# An antibody Fv against a Paenibacillus phage protein

The starting design was an antibody Fv whose heavy chain (HC) and light chain (LC) sat against a largely helical, acidic face of a Paenibacillus phage protein.

Target sequence: MGKLTDLDEAIFDYEGEHGRIPEKVIVSIKYFNELIKDPKARQAVILSHDGSLTIMGIPCEKKPKQTEDYIFE

Starting design: VH: EVQLQQSGGELAKPGASVKMSCKSSGYYFEFYELHWAKQAAGAGLEWIGYIQPQNGEVAYNAAFKGKATLAADKSSSTAYMAAAALTSEDSAVYYCARWRFAASGYWGQGTTLTVSS VL: DVLMTQAPLTLPVSLGDQASISCRSSQALVDDDGNTYLEWYLQKPGQSPALLIYKVSKRFSGVPDRFSGSGSGTDFTLKISRVEAEDLGVYYCFQRAHTPLTFGGGTKLEIK

Predicted complex (target, then binder):
Amino acid sequence: MGKLTDLDEAIFDYEGEHGRIPEKVIVSIKYFNELIKDPKARQAVILSHDGSLTIMGIPCEKKPKQTEDYIFE
Amino acid sequence: EVQLQQSGGELAKPGASVKMSCKSSGYYFEFYELHWAKQAAGAGLEWIGYIQPQNGEVAYNAAFKGKATLAADKSSSTAYMAAAALTSEDSAVYYCARWRFAASGYWGQGTTLTVSS
Amino acid sequence: DVLMTQAPLTLPVSLGDQASISCRSSQALVDDDGNTYLEWYLQKPGQSPALLIYKVSKRFSGVPDRFSGSGSGTDFTLKISRVEAEDLGVYYCFQRAHTPLTFGGGTKLEIK
């Protein structure tokens, strides 16, 4: 499944539009669960012992009631 | 901003070696492959290979195996390409580019190598 | 290796004309994920290549909507609806579906 590729594309578009990477990615629980099924996500998604989460180095939060797959800040 | 800043032009003699650099900023260097391409004067673009800084993995176009060597230094966010046994056929502009899963978008400004024959 | 054949090699136009550039690949460029990894670049004189279009038809951020990409299988087209002076340079198609990654030979867009 290409969920990581879709997110990477969205980050790329954000970089082009804003001249910088996002400071944070906020994802729905549903989207996150699909994302981690991608074998490449094991290298890109890091959950630290303190509970912090990053995707491709970018801080990430899961938001249970979010309807959008992802939001950038 | 995302930037790839390449080292300055090089003038070399046949048989010599050179090492050029590509310093990245504005993104998390270790999570993206750095790709290299060659453009000889009046010619198109030719892919050389890539390095994955996270684990040091490299892959080369067969045409450049034995000619080019790729390396990366995570602490300085810098990728390197070395070329040995130079001939006039190695004279070109060399580009680095950040590769992504979706698209190849950001390129360095290029390093011109001139090998006098 | 995937051969990328562009036509024409040189495309002389008047400002305001429509331009059309073709790119044909020797293999389909669809990857396992169902996406087609065909890109278009413009290289202006003295500059590095700049991305215009990725995944056949998606404009990169900041690229004017007079640029459009289309195609499928092995046959792809870049169109410029009204050529402006800033559009002059060499256009390359590029595939990233198969190793080694390969470029088309380029199409030089110039004023006649």

Numbering runs sequentially along each chain; binder residues are marked HC or LC, and unmarked residues are the target's. All structures and outcomes here came from prediction, not from experiment.

CDR-H3 lay along the helix bearing Asp8, Glu9 and Phe12, with HC Arg98 and HC Arg100 forming salt bridges to its acidic side chains. CDR-L2 and the nearby framework met Glu9, Phe12 and Asp13. To one side, the aromatic rings of CDR-H1 covered a nonpolar patch around Ile21, Met56, Gly57 and Ile58.

## HC Y27E

Per the model, binding after HC Y27E moved sharply downward from the starting design. HC Tyr27 had only grazed Ile21, but with glutamate there, no reliable pose emerged. A negative charge may have been unwelcome near this acidic target.

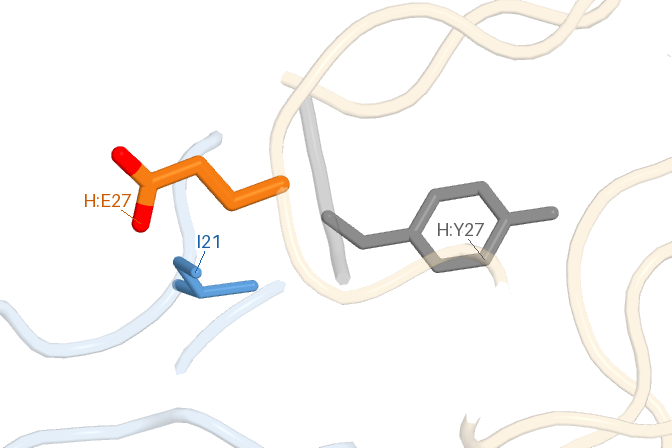
HC Y27E laid onto the earlier design's pose near Ile21, with the old side chain gray, the new one orange and target residues blue. Each close-up shows one of several predicted models, with close polar atoms joined by dashes; a bond that most other predictions lack is treated as absent in the text.

## HC R98H

The HC R98H variant seemed, in the prediction, to bind less strongly than the running best. HC Arg98 had formed a salt bridge with Glu15, whereas the variant's pose was uncertain. Histidine, shorter and mostly neutral, probably could not replace that pairing.

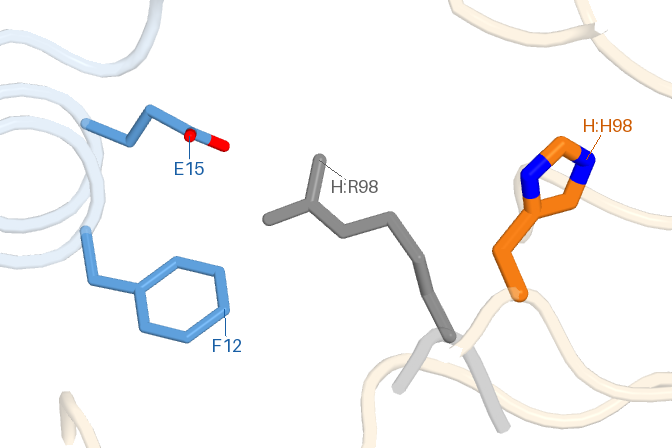
HC R98H with target Phe12 and Glu15.

## HC Y27P

The HC Y27P mutation spared predicted affinity. Proline brushed Ile21 as tyrosine had, while nearby contacts reshuffled: HC Tyr28 gained a hydrogen bond to Glu15, and HC Arg98 lost its salt bridge. The aromatic ring thus looked dispensable, which points to charge as the trouble with glutamate.

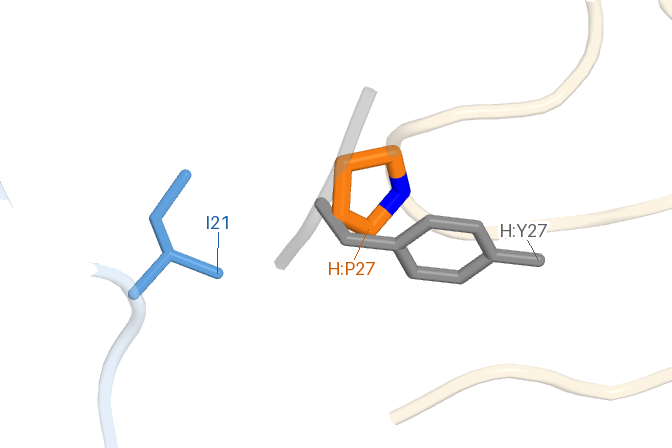
HC Y27P beside target Ile21.

## HC F31G and HC Y106N

Modelled binding after HC F31G with HC Y106N moved neither up nor down. HC Gly31 gave up the phenylalanine's packing on Met56 and Gly57, and HC Asn106 lost the tyrosine's faint contact around Phe12. The pose shifted, bringing HC Tyr28 onto Ile46 and HC Gln52 into a hydrogen bond with Gln43, which may have compensated.

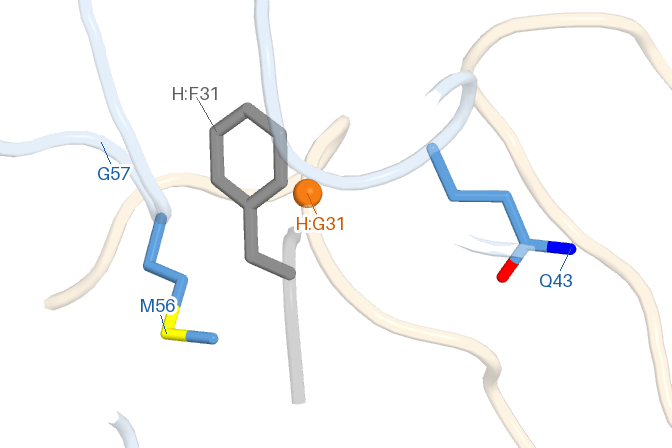
HC F31G with target Gln43, Met56 and Gly57.

## LC F60H

The LC F60H variant was predicted to bind more strongly and became the running best. Histidine kept the phenylalanine's packing on Phe12 but released Gly16. HC Tyr32 gained a hydrogen bond to Asp8, while HC Arg100 lost its salt bridge there and its packing on Asp8 and Phe12. A smaller, more polar ring may suit this edge, though the contacts did not clearly explain the gain.

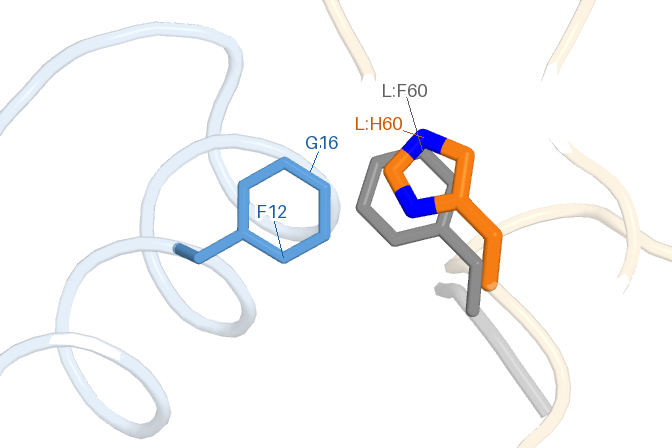
LC F60H with target Phe12 and Gly16.

## HC F101L

The HC F101L mutation left computed affinity about unchanged and was not kept. Leucine no longer reached Lys40 or Met56, but preserved the packing on Leu4, Thr5 and Asp8 and the backbone hydrogen bond to Asp8. A smaller hydrophobic side chain apparently sufficed.

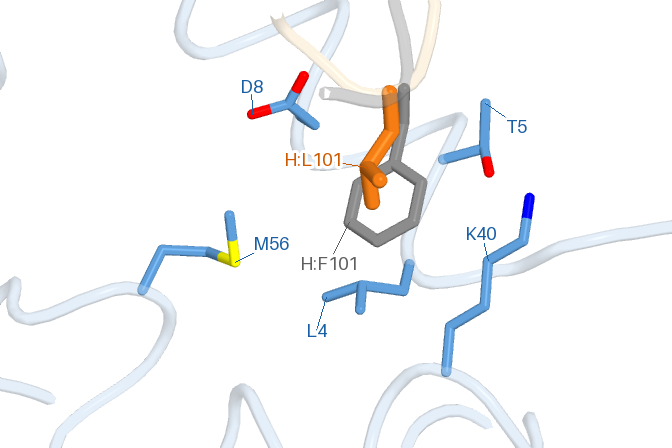
HC F101L among target Leu4, Thr5, Asp8, Lys40 and Met56.

## HC R100S

Per the model, binding after HC R100S moved upward, making this the running best. By then HC Arg100 merely skimmed Asp8, Gln43 and Met56. Serine formed a hydrogen bond to Asp8, while HC Tyr32 lost its own. A short, well-placed donor probably served better than a long, flexible cation without a firm partner.

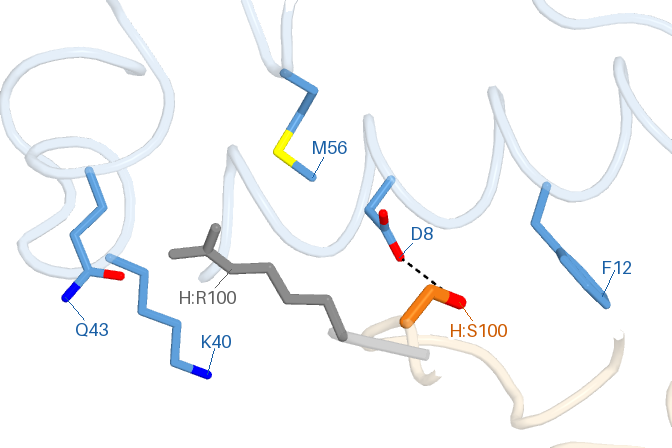
HC R100S with target Asp8, Phe12, Lys40, Gln43 and Met56.

## LC N35Y

The LC N35Y variant was expected to bind about as strongly as the running best. LC Asn35 had no stable contact, and tyrosine only just reached Asp6, apparently too lightly to matter.

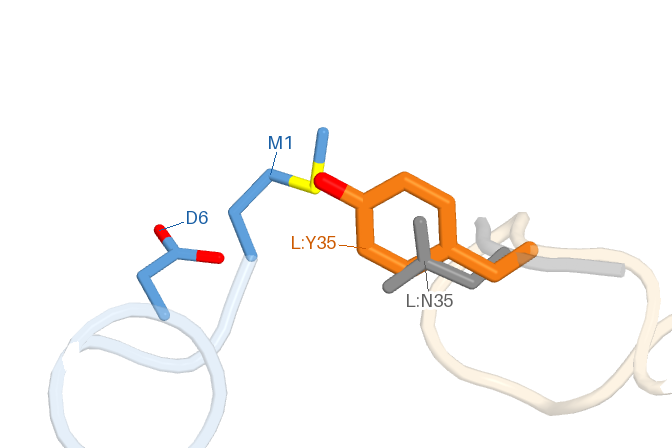
LC N35Y near target Met1 and Asp6.

## HC F31Y and LC Y54K

Together, HC F31Y and LC Y54K compromised predicted affinity. HC Tyr31 kept the packing on Ala44, Met56 and Gly57 but lost Ile46. LC Lys54 still lay against Glu9 and Phe12, replacing the tyrosine's hydrogen bond to Asp13 with salt bridges to Glu9 and Asp13. Neither mutation was isolated, but added charge pairs did not guarantee a gain.

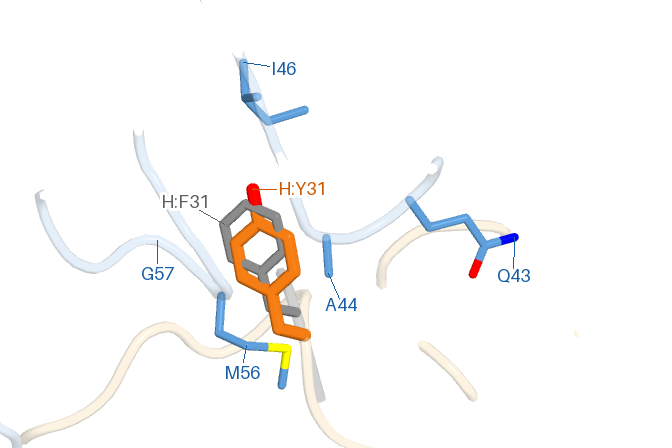
HC F31Y with target Ala44, Ile46, Met56 and Gly57.

## HC L34M

Computed binding after HC L34M held level with the running best. Neither leucine nor methionine engaged the target steadily, consistent with a conservative swap outside the interface.

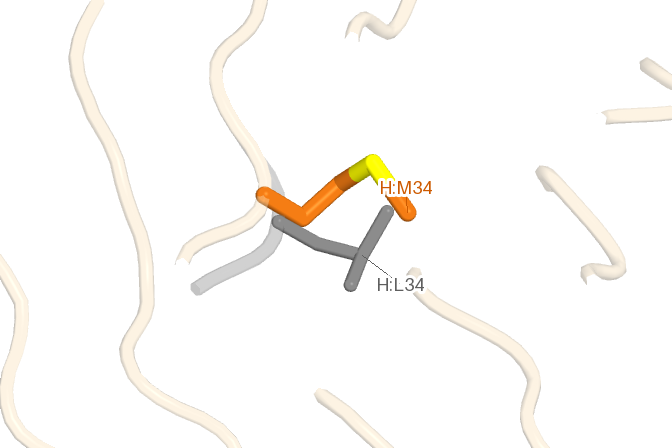
HC L34M, with no target residue close enough to be drawn.

## HC F101L and LC Y37Q

The variant combining HC F101L and LC Y37Q was predicted to bind more strongly, and both mutations were carried forward. HC Leu101 again held Leu4, Thr5 and Asp8 while releasing Lys40. LC Gln37 dropped the tyrosine's slight contact with Thr5, and LC Asp33 gained a hydrogen bond to that residue. Removing bulk may have let CDR-L1 settle closer. HC F101L alone had been neutral, but that was before HC R100S, so the credit cannot be assigned.

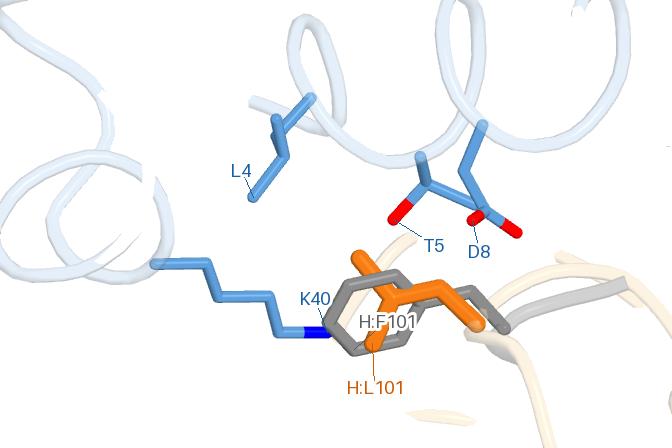
HC F101L with target Leu4, Thr5, Asp8 and Lys40.

## HC R98Y

The HC R98Y mutation severely compromised modelled affinity. Tyrosine found no lasting contact in place of the Glu15 salt bridge. The hydrogen bonds from HC Ser100 and HC Ala102 to Asp8, and from LC Asp33 to Thr5, also disappeared. As with histidine, a ring seemed a poor substitute for arginine's reach and charge.

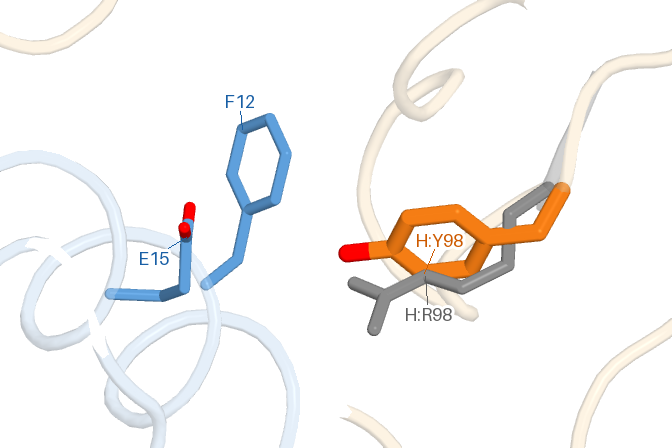
HC R98Y with target Phe12 and Glu15.

## HC Q52N

Per the model, binding after HC Q52N neither rose nor fell. HC Gln52 had been free of steady contact, and the shorter asparagine only brushed Gln43, suggesting that neither amide contributed much.

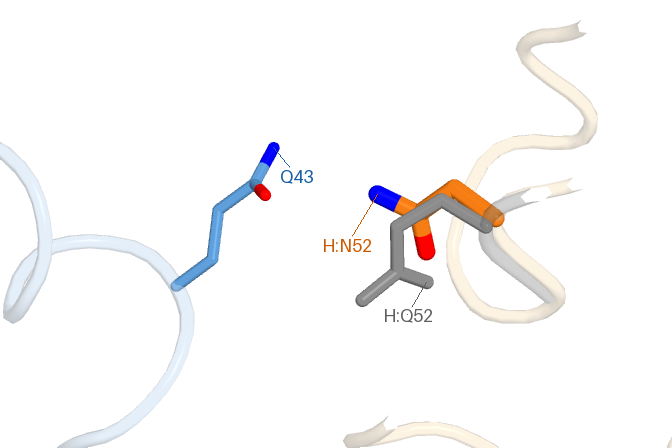
HC Q52N near target Gln43.

## HC Y28D

The HC Y28D variant was predicted to bind far less strongly than the running best. HC Tyr28 had covered Ile21, Gly57 and Ile58; aspartate retained only Gly57. Uncovering the isoleucines and placing a charge beside them probably both carried a cost.

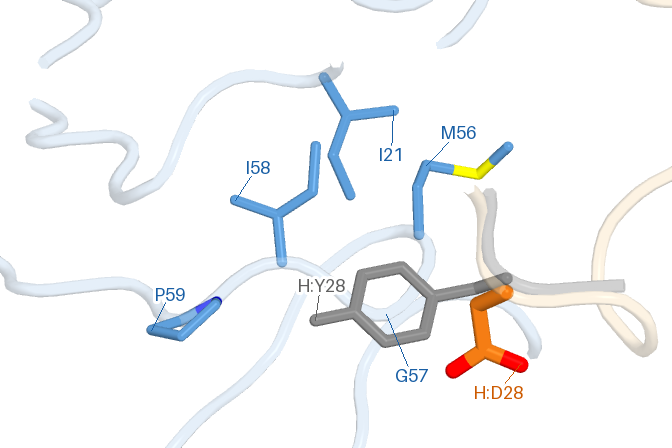
HC Y28D with target Ile21, Met56, Gly57 and Ile58.

## HC Y32M and HC A103S

The pairing of HC Y32M and HC A103S cut computed affinity steeply. HC Met32 lost the tyrosine's packing on Met56 and just grazed Asp8. HC Ser103 still touched Phe12, but put a hydroxyl where alanine had offered a nonpolar surface. Either change could have been responsible.

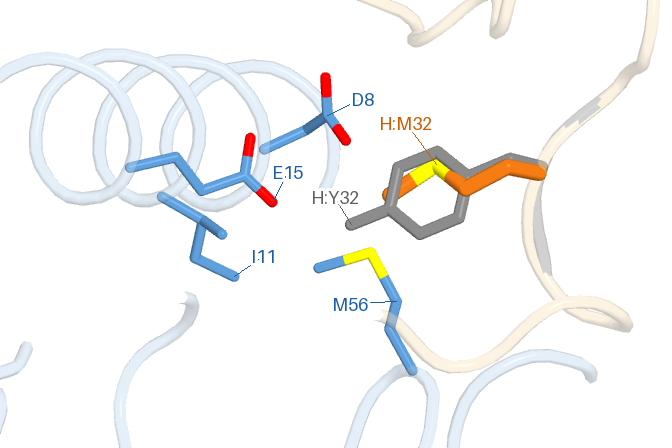
HC Y32M with target Asp8, Ile11, Glu15 and Met56.

## HC F31L and LC K55G

Modelled binding after HC F31L with LC K55G fell far below the running best. HC Leu31 kept Met56 but lost Ala44, Ile46 and Gly57, while LC Gly55 gave up the lysine's packing and salt bridge with Glu9. Since an earlier variant had tolerated glycine at HC position 31, the missing lysine was a plausible cause, though it was never tested alone.

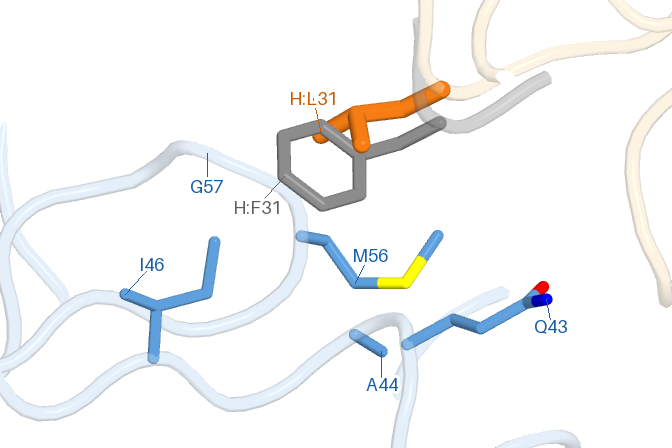
HC F31L with target Ala44, Ile46, Met56 and Gly57.

## LC N35Y

In this newer background, the LC N35Y variant was again predicted to bind about as strongly as the running best and was not kept. Where asparagine had skimmed Thr5, tyrosine packed against it and hydrogen-bonded to Asp6, and LC Asp32 gained a salt bridge with Lys40. These extra contacts did not account for the flat outcome.

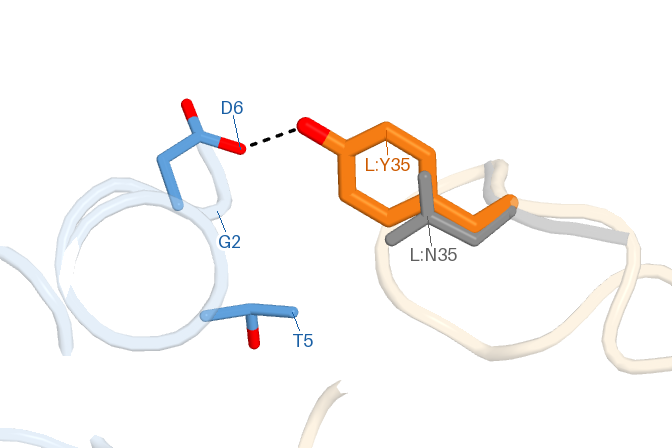
LC N35Y with target Gly2, Thr5 and Asp6.

## What the predictions favored

The best design carried HC R100S, HC F101L, LC Y37Q and LC F60H. It had a confidently modelled interface and was predicted to bind far more strongly than the start.

Its sequence: VH: EVQLQQSGGELAKPGASVKMSCKSSGYYFEFYELHWAKQAAGAGLEWIGYIQPQNGEVAYNAAFKGKATLAADKSSSTAYMAAAALTSEDSAVYYCARWSLAASGYWGQGTTLTVSS VL: DVLMTQAPLTLPVSLGDQASISCRSSQALVDDDGNTQLEWYLQKPGQSPALLIYKVSKRHSGVPDRFSGSGSGTDFTLKISRVEAEDLGVYYCFQRAHTPLTFGGGTKLEIK

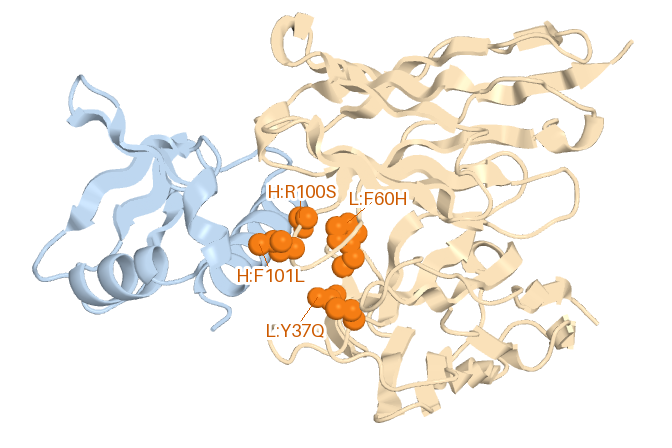
The whole complex, with the target pale blue, the binder pale orange and side chains that differ from the start as orange spheres.

Along the acidic helix, the predictions favored precisely placed partners: arginine at HC position 98 for Glu15, and a short hydrogen-bond donor at HC position 100 for Asp8. Leucine or phenylalanine at HC position 101 covered Leu4 and Thr5. LC Lys55 and LC Lys58 paired with Glu9, while LC Asp33 met Thr5 and Lys40. Around Phe12, histidine was preferred at LC position 60, alongside the retained HC Ala103, LC Leu51 and LC Tyr54.

On the nonpolar patch, the predictions favored an aromatic ring at HC position 28 over Ile21 and Ile58. HC Phe31 and HC Tyr32 covered Met56, though they were only changed in paired mutations.

The changes to avoid were acidic side chains at HC positions 27 and 28 and rings in place of HC Arg98. Extra salt bridges or peripheral contacts did not by themselves raise predicted affinity.